# Covering a greasy helical face on DsrC with an antibody

## The surface to be covered

The target is DsrC, a sulfur relay protein from a gammaproteobacterium. The chosen site poses a mixed chemical problem: helices and a connecting loop present a broad greasy surface, but charged and polar side chains are scattered through it and around its edge. A binder must bury the greasy part without stranding its own polar groups or forcing bulk into a packed contact.

The binder is an antibody Fv, a heavy-chain and a light-chain variable domain. The structures here are computed, and so are the verdicts on binding, which come from scoring those predicted interfaces; nothing was measured. Residues are numbered sequentially along each chain.

Target sequence: MIMLNINVSTTTTAHRCYQLLDAEGFLIDPYDWSPAFTEARAAERQLELTEKHWQLISLIRHKYLILGAIPPMRSVCKAIGFEKHELKEQFGSCLDIWRLAGLPYPGEEAKTYMS

Starting design: VH: QVQLVQSGSEVKKPGASVTVSCKASGYNSIDNLLHWVRQAPGQGLEWIGWILIGFSGTNYGQKFEDRVSMTRETSISTAYMELRSLRSDDTAVYYCLTHLPQRGYFKDYWGQGTLVTVSS VL: DIQMTQSPSTLSASVGDRVTITCRASQTERIIVAWYQQKPGKAPNILIYKTSELANGVPARFSGGGSGTEFTLTISGLQPDDFATYYCQQLRDFTSTFGQGTKVEIK

The two are predicted to dock like this:
């Protein structure tokens, strides 16, 4: 087993995060996530996480973990107060939000829809 | 062990406000939602809203949007639900509720309930 | 908010019976439900989450199913401990609603 620990620091683990990620950069086991994971992923893209970002990430993680399905991303983002172009500017796509949230590969159909 | 302990019963007059508290122990995830649900005597469950404990996010049922506020105090692991402009039909047992999914495990945790009685 | 309508409102049954409770959603898209049991004077407890998954400690005689707008809770071989009120809860969006409840009574 090459999983190192559940609480990954932002500075020592950027390389080792690859061993917790699949080939497309999704966290393989969503229960290995911690806030430090998201902070490390955001730092790689020079994104400063705000309370709105944490609300978004927390809500999609909650919905996924309770429902086991992909939440309606448009509705979630709108409910938090993100505009669609704002998300594109900050993340590039809903798929990148999913990566930052430490959620597993969403499947080919959802991946296309989130791109 | 997650345990939710609520404040005691309240008797209020119409037009007043009530605040019910819910103290969590064993609560270690900052991304958990805490729901508030009520049940009038002899009636079913009614969802009021949720609060995101770690980050102050809230969402309220349409019926309650203009009368409810949910807050939290993370240093003492306590959430609060305030219901304003009380009416007699707000008489109910009020519950806090969370769902904690874990690897290989899923369970709900409910507070013991807080009876709020609204009468003249 | 999505409305959840349960049927029947009351159900009389005997120990050993197979009973089915239905919950209908007002919208067709991606509804996922939970089911709760409540006994008088007590808080509810979850039976089923993610529409069909048993929660921990729930006996195998309980099962959940359905999709779209129609969802069911089935009890196969009703036991004395199962006389209670049952609620469905929708969990699709970041809102939630409960059905009005189904009371299962001894015949």
């Amino acid at each position: 087993m090459i999983m190192l620990n559940i609480n990954v620091s932002t500075t020592t683990t950027a390389h080792r995060c690859y061993q917790l990620l699949d080939a497309e950069g999704f966290l393989i086991d969503p229960y290995d996530w911690s806030p430090a994971f998201t902070e490390a992923r955001a730092a790689e893209r020079q994104l400063e996480l705000t309370e709105k970002h944490w609300q978004l990430i927390s809500l999609i993680r909650h919905k996924y973990l309770i429902l086991g399905a992909i939440p309606p991303m448009r509705s979630v983002c709108k409910a938090i107060g993100f505009e669609k172009h704002e998300l594109k500017e900050q993340f590039g796509s809903c798929l990148d939000i999913w990566r930052l949230a430490g959620l597993p590969y969403p499947g080919e159909e959802a991946k296309t829809y989130m791109s | 062990q997650v345990q939710l302990v609520q404040s005691g019963s309240e008797v209020k007059k119409p037009g007043a406000s009530v605040t019910v508290s819910c103290k969590a122990s064993g609560y270690n995830s900052i991304d958990n939602l805490l729901h508030w649900v009520r049940q009038a005597p002899g009636q079913g469950l009614e969802w009021i809203g949720w609060i995101l404990i770690g980050f102050s996010g809230t969402n309220y049922g349409q019926k309650f949007e203009d009368r409810v506020s949910m807050t939290r105090e993370t240093s003492i692991s306590t959430a609060y639900m305030e219901l304003r402009s009380l009416r007699s039909d707000d008489t109910a047992v009020y519950y806090c509720l969370t769902h904690l999914p874990q690897r290989g495990y899923f369970k709900d945790y409910w507070g013991q309930g807080t009876l709020v009685t609204v009468s003249s | 908010d999505i409305q959840m309508t349960q049927s029947p409102s009351t159900l009389s049954a005997s120990v050993g019976d197979r009973v089915t409770i239905t919950c209908r959603a007002s919208q067709t898209e991606r509804i996922i439900v939970a089911w709760y049991q409540q006994k008088p004077g007590k808080a509810p407890n979850i039976l089923i989450y993610k529409t069909s998954e048993l929660a921990n400690g729930v006996p195998a005689r309980f099962s959940g199913g359905g999709s779209g707008t129609e969802f069911t809770l089935t009890i196969s071989g009703l036991q004395p401990d199962d006389f209670a009120t049952y609620y469905c809860q929708q969990l699709r969006d970041f809102t939630s609603t409960f059905g009005q409840g189904t009371k299962v009574e001894i015949k």

In the starting model, heavy-chain Phe55 lay against the target's Trp54, while heavy-chain His99, Pro101 and Phe106 covered the target's Ile66. Heavy-chain Arg103 formed salt bridges with the target's Asp29 and Asp32. On the other side, light-chain Ile32, Lys50 and Leu91 gathered around the target's Leu67, and light-chain Phe94 reached the target's Leu59, Lys63 and Val76. Each mutant described below carried one substitution, made on the best design so far.

## Light-chain CDR-L1 and CDR-L2 around Leu67

The first mutant carried light-chain Ile32 to Phe, and predicted binding was far weaker, so the starting design stood. Ile32, in CDR-L1, had rested on the target's Leu67. With Phe there, the model no longer placed the binder dependably, so no new contacts can be read. The larger, flat ring may not have fitted the space that Ile filled.

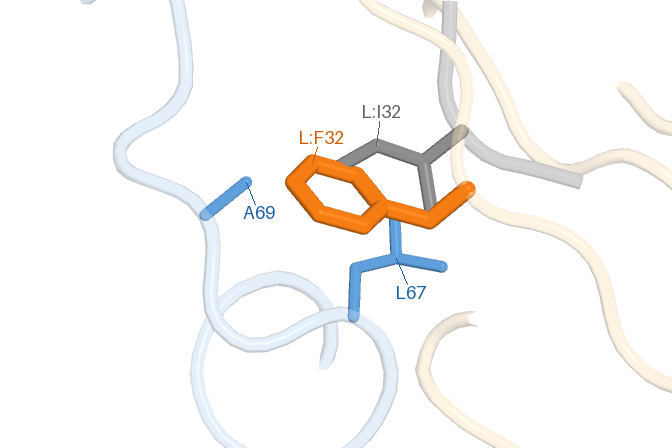
Light-chain Ile32 to Phe, with the old side chain in gray, the new one in orange and the target's Leu67 and Ala69 in blue. Here and below, any dashes link polar atoms that lie close in one sampled model; a bond that most other predictions lack is treated as absent in the text.

Next came light-chain Lys50 to Pro in CDR-L2. Predicted binding was again far weaker, and the mutant was set aside. Lys50 had lain along the target's Ile66, Leu67 and Gly68; the Pro version had no trustworthy placement. A likely reason is that short, rigid Pro cannot replace the long, flexible Lys side chain.

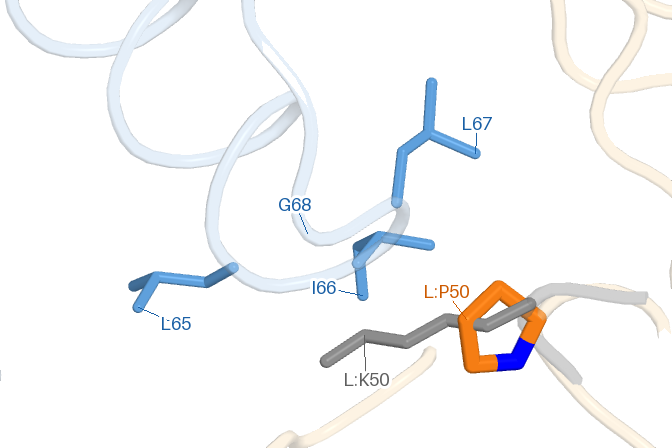
Light-chain Lys50 to Pro, laid onto the earlier design's pose, with the target's Leu65, Ile66, Leu67 and Gly68.

At the same position, Lys50 to Asn also left predicted binding far weaker than in the best design so far, which was kept. Once more the model could not settle on a docked arrangement. Asn is polar but uncharged and much shorter than Lys, so it probably could not cover the same stretch of the target.

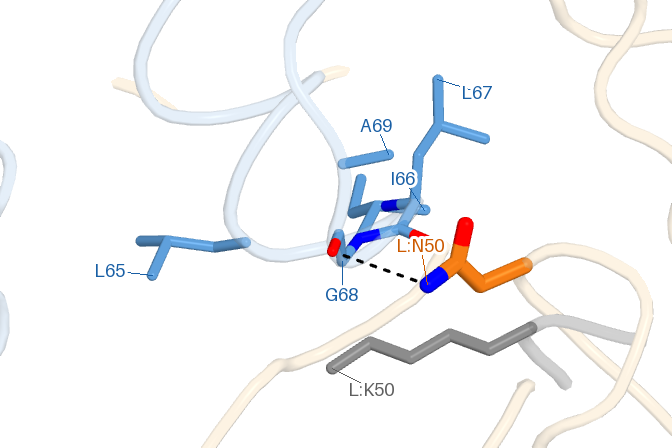
Light-chain Lys50 to Asn, with the target's Leu65, Ile66, Leu67, Gly68 and Ala69.

## Heavy-chain CDR-H2 and CDR-H3 across the helices

Heavy-chain Phe55 to Arg made predicted binding far weaker, and the substitution was dropped. Phe55, in CDR-H2, had stacked its bulk against the target's Trp54, and with Arg the predicted complex lost its reliable placement. Arg is long and charged, which plausibly suits this greasy, aromatic contact poorly.

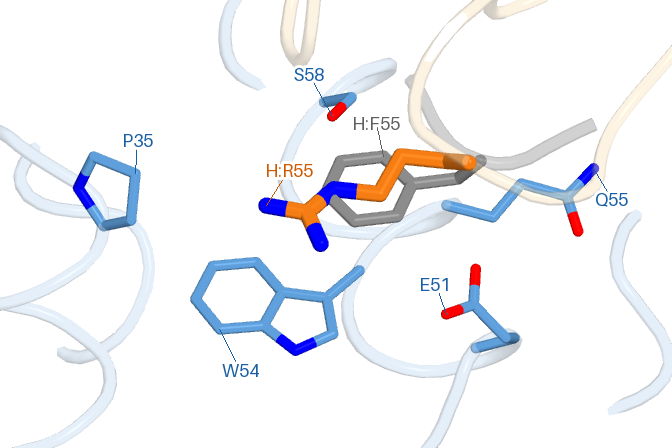
Heavy-chain Phe55 to Arg, with the target's Pro35, Glu51, Trp54, Gln55 and Ser58.

In CDR-H3, heavy-chain Phe106 to Trp was also predicted to bind far more weakly, leaving the best design so far in place. Phe106 had sat on the target's Ile66. The Trp mutant gave no pose worth interpreting. Both residues are aromatic, so the extra size of Trp is the likelier problem.

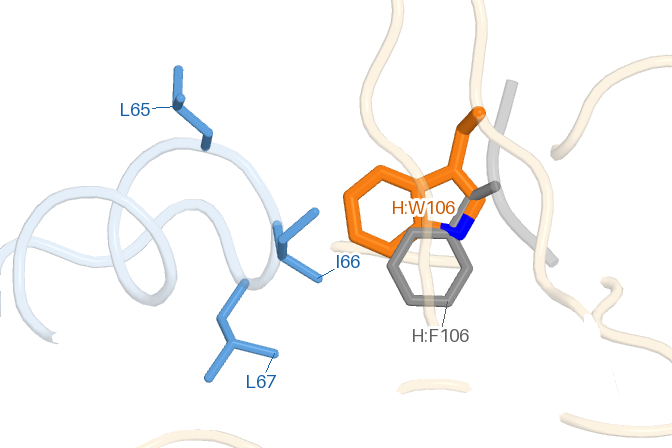
Heavy-chain Phe106 to Trp, with the target's Leu65, Ile66 and Leu67.

Position 55 of the heavy chain was then changed from Phe to Tyr, and predicted binding was about the same; the mutant was not carried forward. Tyr55 stayed on the target's Trp54 and also touched Glu51. Nearby, heavy-chain Ser56 gained a hydrogen bond to Glu51, heavy-chain Asp31 met Trp33, and light-chain Phe94 met Ala79. Keeping the aromatic ring probably preserved the main contact, though the additional ones brought no predicted gain.

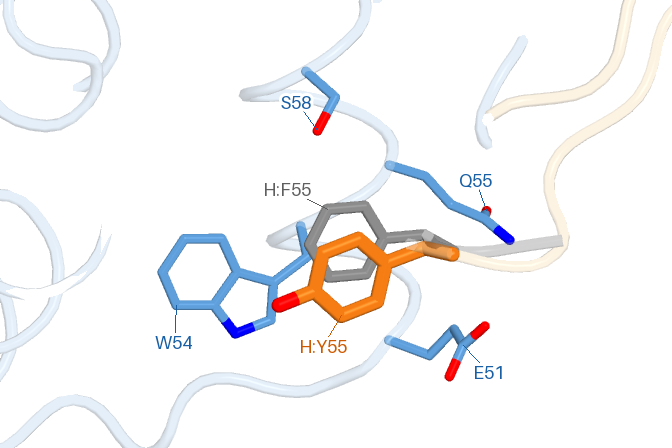
Heavy-chain Phe55 to Tyr, with the target's Glu51, Trp54, Gln55 and Ser58.

With heavy-chain Gly57 to Leu, also in CDR-H2, predicted binding was stronger, and this mutant became the best design so far. Gly57 has no side chain and had made only marginal contact with the target's Gln55. Leu57 rested firmly on Gln55 and reached Ile80. The gain fits a greasy side chain covering a greasy neighbor that had been left open.

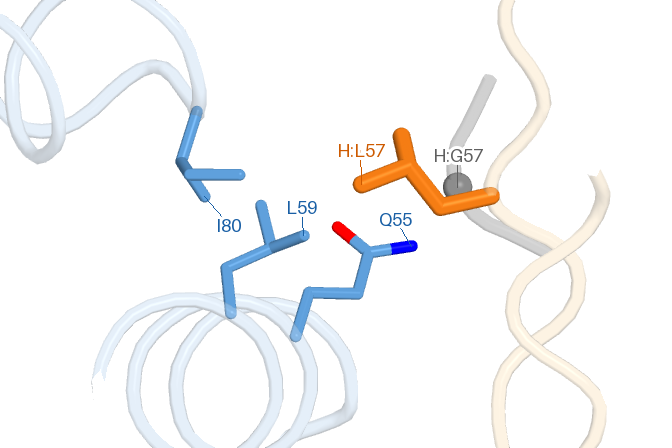
Heavy-chain Gly57 to Leu, with the target's Gln55, Leu59 and Ile80.

Heavy-chain Pro101 to Trp, in CDR-H3, gave far weaker predicted binding and was not kept. Pro101 had nestled against the target's Leu65 and Ile66; after the substitution the docking was no longer predicted with confidence. Trp is greasy too, so its much greater bulk is the more plausible fault.

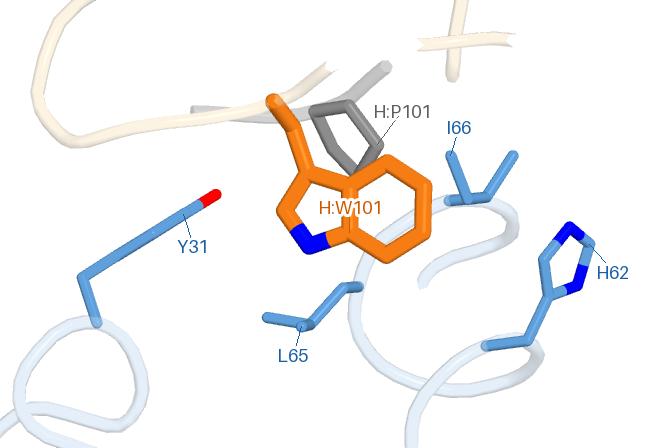
Heavy-chain Pro101 to Trp, with the target's Tyr31, His62, Leu65 and Ile66.

## The third loops and CDR-L2

Light-chain Leu91 to Ile, in CDR-L3, left predicted binding about the same, so the Leu was retained. Either residue rested on the target's Leu67. The two side chains are equal in size and similarly greasy, which may be why the exchange mattered so little.

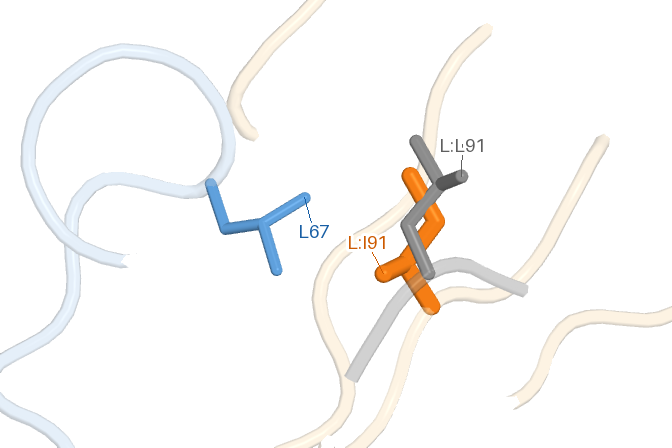
Light-chain Leu91 to Ile, with the target's Leu67.

Little changed, too, with heavy-chain Gln102 to Leu in CDR-H3: predicted binding was about equal, and the best design so far remained. Both Gln102 and Leu102 only grazed the target's Tyr31. A side chain with so slight a contact probably has little influence, whether polar or greasy.

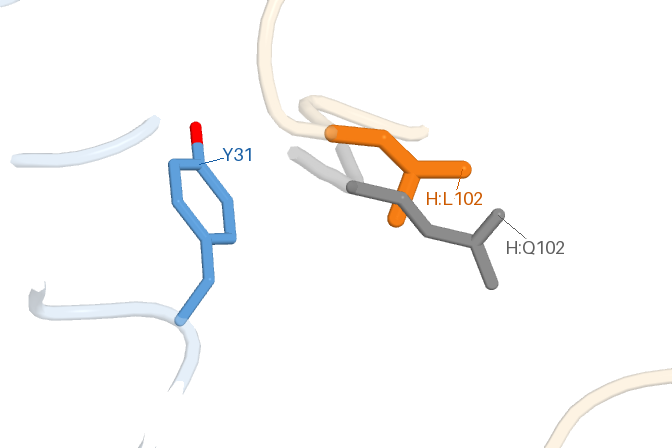
Heavy-chain Gln102 to Leu, with the target's Tyr31.

A third substitution at light-chain position 50, Lys50 to Leu, was predicted to bind far more weakly and went no further. This time the contacts could be read. Leu50 kept the target's Leu67 but gave up Ile66 and Gly68, and light-chain Phe94 let go of Val76. Light-chain Asp93 gained a salt bridge with the target's Lys63, without rescuing the result. Leu is greasy but shorter than Lys, so reach again seems to matter here.

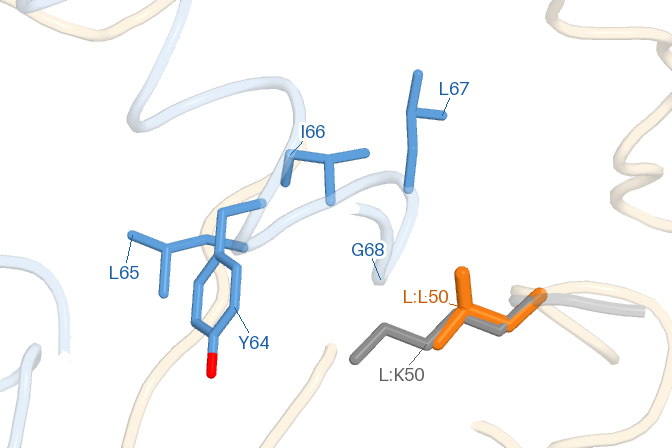
Light-chain Lys50 to Leu, with the target's Tyr64, Leu65, Ile66, Leu67 and Gly68.

Heavy-chain Asp108 to Ala, at the far end of CDR-H3, made predicted binding stronger and became the best design so far. Neither Asp108 nor Ala108 held a steady contact with the target. The one recorded shift was in light-chain Leu91, which moved from the target's Leu67 to Ile66. These contacts do not explain the gain; removing a negative charge may have acted indirectly, within the antibody.

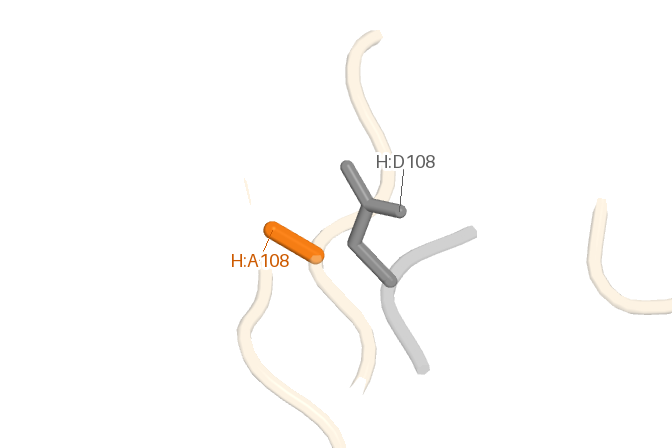
Heavy-chain Asp108 to Ala, where no target residue is close enough to be drawn.

## CDR-H2 and CDR-H1 along the Trp54 helix

Heavy-chain Phe55 to Leu gave weaker predicted binding, so Phe stayed. In the design then leading, Phe55 touched the target's Glu51, Trp54, Gln55 and Ser58, and its backbone hydrogen-bonded to Gln55. Leu55 held only Trp54 and Gln55. It is greasy but smaller and not aromatic, which would fit the thinner coverage.

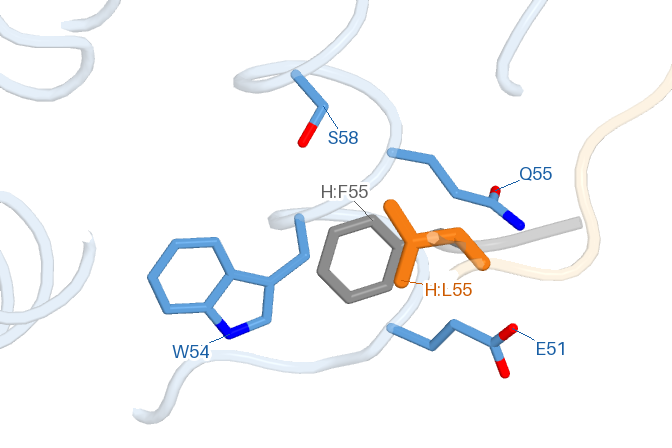
Heavy-chain Phe55 to Leu, with the target's Glu51, Trp54, Gln55 and Ser58.

Heavy-chain Leu33 to Asn, in CDR-H1, left predicted binding far weaker and was discarded. Leu33 had pressed on the target's Leu59 and His62, whereas the Asn mutant had no secure predicted pose. Placing a polar side chain against Leu59 is a probable cause.

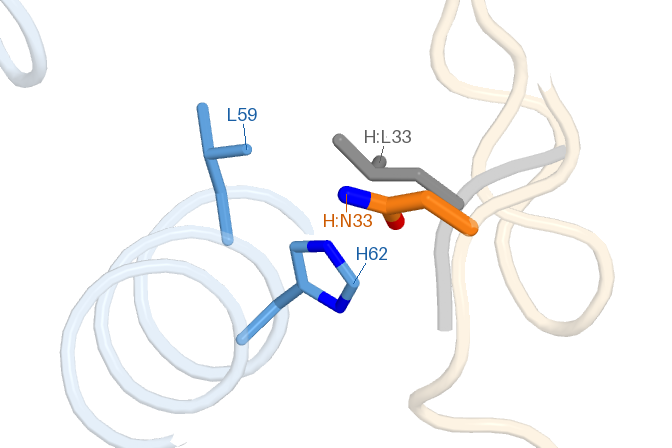
Heavy-chain Leu33 to Asn, laid onto the earlier design's pose, with the target's Leu59 and His62.

Phe55 to Asn, back in heavy-chain CDR-H2, was predicted to bind more weakly, and the best design so far was unchanged. Asn55 kept the target's Gln55 but lost Trp54, Glu51 and Ser58, along with the backbone hydrogen bond. Heavy-chain Leu52 also came away from Gln55. A small polar side chain is a poor substitute for an aromatic one beside Trp54.

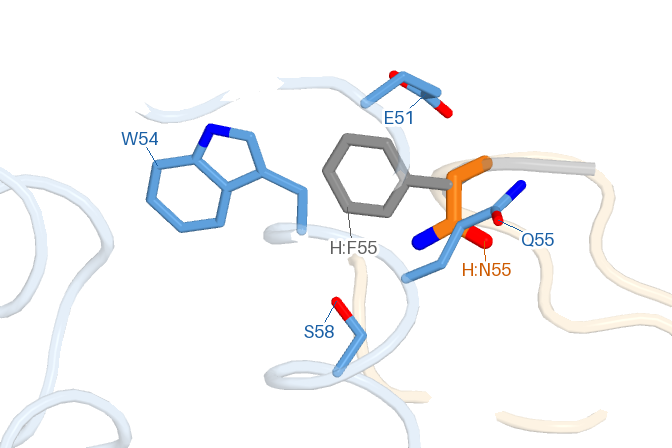
Heavy-chain Phe55 to Asn, with the target's Glu51, Trp54, Gln55 and Ser58.

## Light-chain CDR-L3 beside Val76

Light-chain Phe94 to Val gave stronger predicted binding and was carried forward. Phe94 had touched the target's Leu59, Ser75, Val76 and Ala79; Val94 kept only Ser75 and Val76. The contact list, being shorter, does not explain the improvement. Perhaps the smaller greasy side chain sits more easily in this spot.

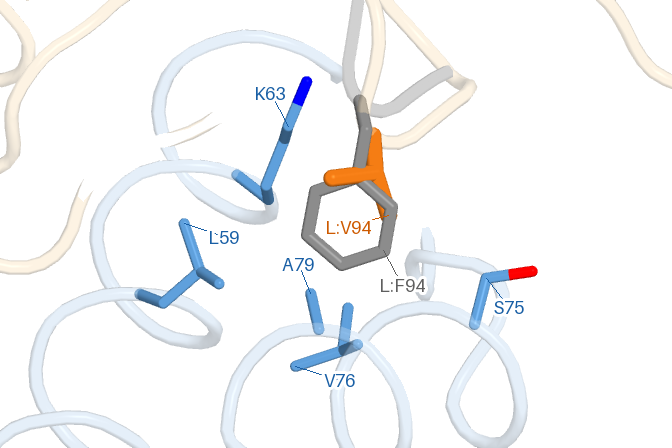
Light-chain Phe94 to Val, with the target's Leu59, Lys63, Ser75, Val76 and Ala79.

## The final design

The best design overall was this Val94 mutant, which combines heavy-chain Gly57 to Leu and Asp108 to Ala with light-chain Phe94 to Val. Its predicted binding was far stronger than that of the starting design, and its pose was predicted with confidence.

Final design: VH: QVQLVQSGSEVKKPGASVTVSCKASGYNSIDNLLHWVRQAPGQGLEWIGWILIGFSLTNYGQKFEDRVSMTRETSISTAYMELRSLRSDDTAVYYCLTHLPQRGYFKAYWGQGTLVTVSS VL: DIQMTQSPSTLSASVGDRVTITCRASQTERIIVAWYQQKPGKAPNILIYKTSELANGVPARFSGGGSGTEFTLTISGLQPDDFATYYCQQLRDVTSTFGQGTKVEIK

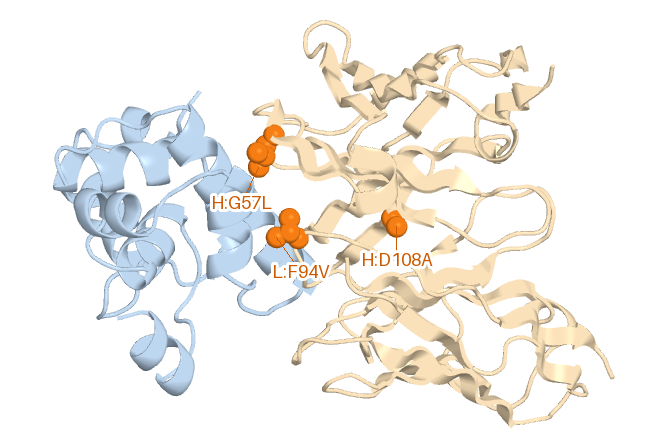
The whole final complex, with the target in pale blue, the binder in pale orange and the side chains that differ from the start as orange spheres.

## What this target wants from a binder

The predictions favor a greasy center. Heavy-chain Leu33 should stay greasy against the target's Leu59 and His62, and heavy-chain Pro101 and Phe106 should stay no bulkier than they are beside Ile66; Trp was costly at both. Light-chain Ile32 did not tolerate Phe, but Leu and Ile were interchangeable at light-chain position 91.

Beside the target's Trp54, heavy-chain position 55 wants an aromatic ring: Phe and Tyr were level, Leu and Asn were weaker, and Arg was far weaker. Light-chain position 50 favors Lys, since Pro, Asn and Leu all failed to match it, probably for want of its reach.

Open ground near Ile80 rewards a greasy side chain at heavy-chain position 57, and light-chain position 94 prefers Val to Phe, for reasons the contacts leave unclear. The same caution covers Ala at heavy-chain position 108, which works away from the target. At the charged edge, heavy-chain Arg103 pairs with Asp29 and Asp32 in the final model. It was never varied, so keeping it is sensible but untested.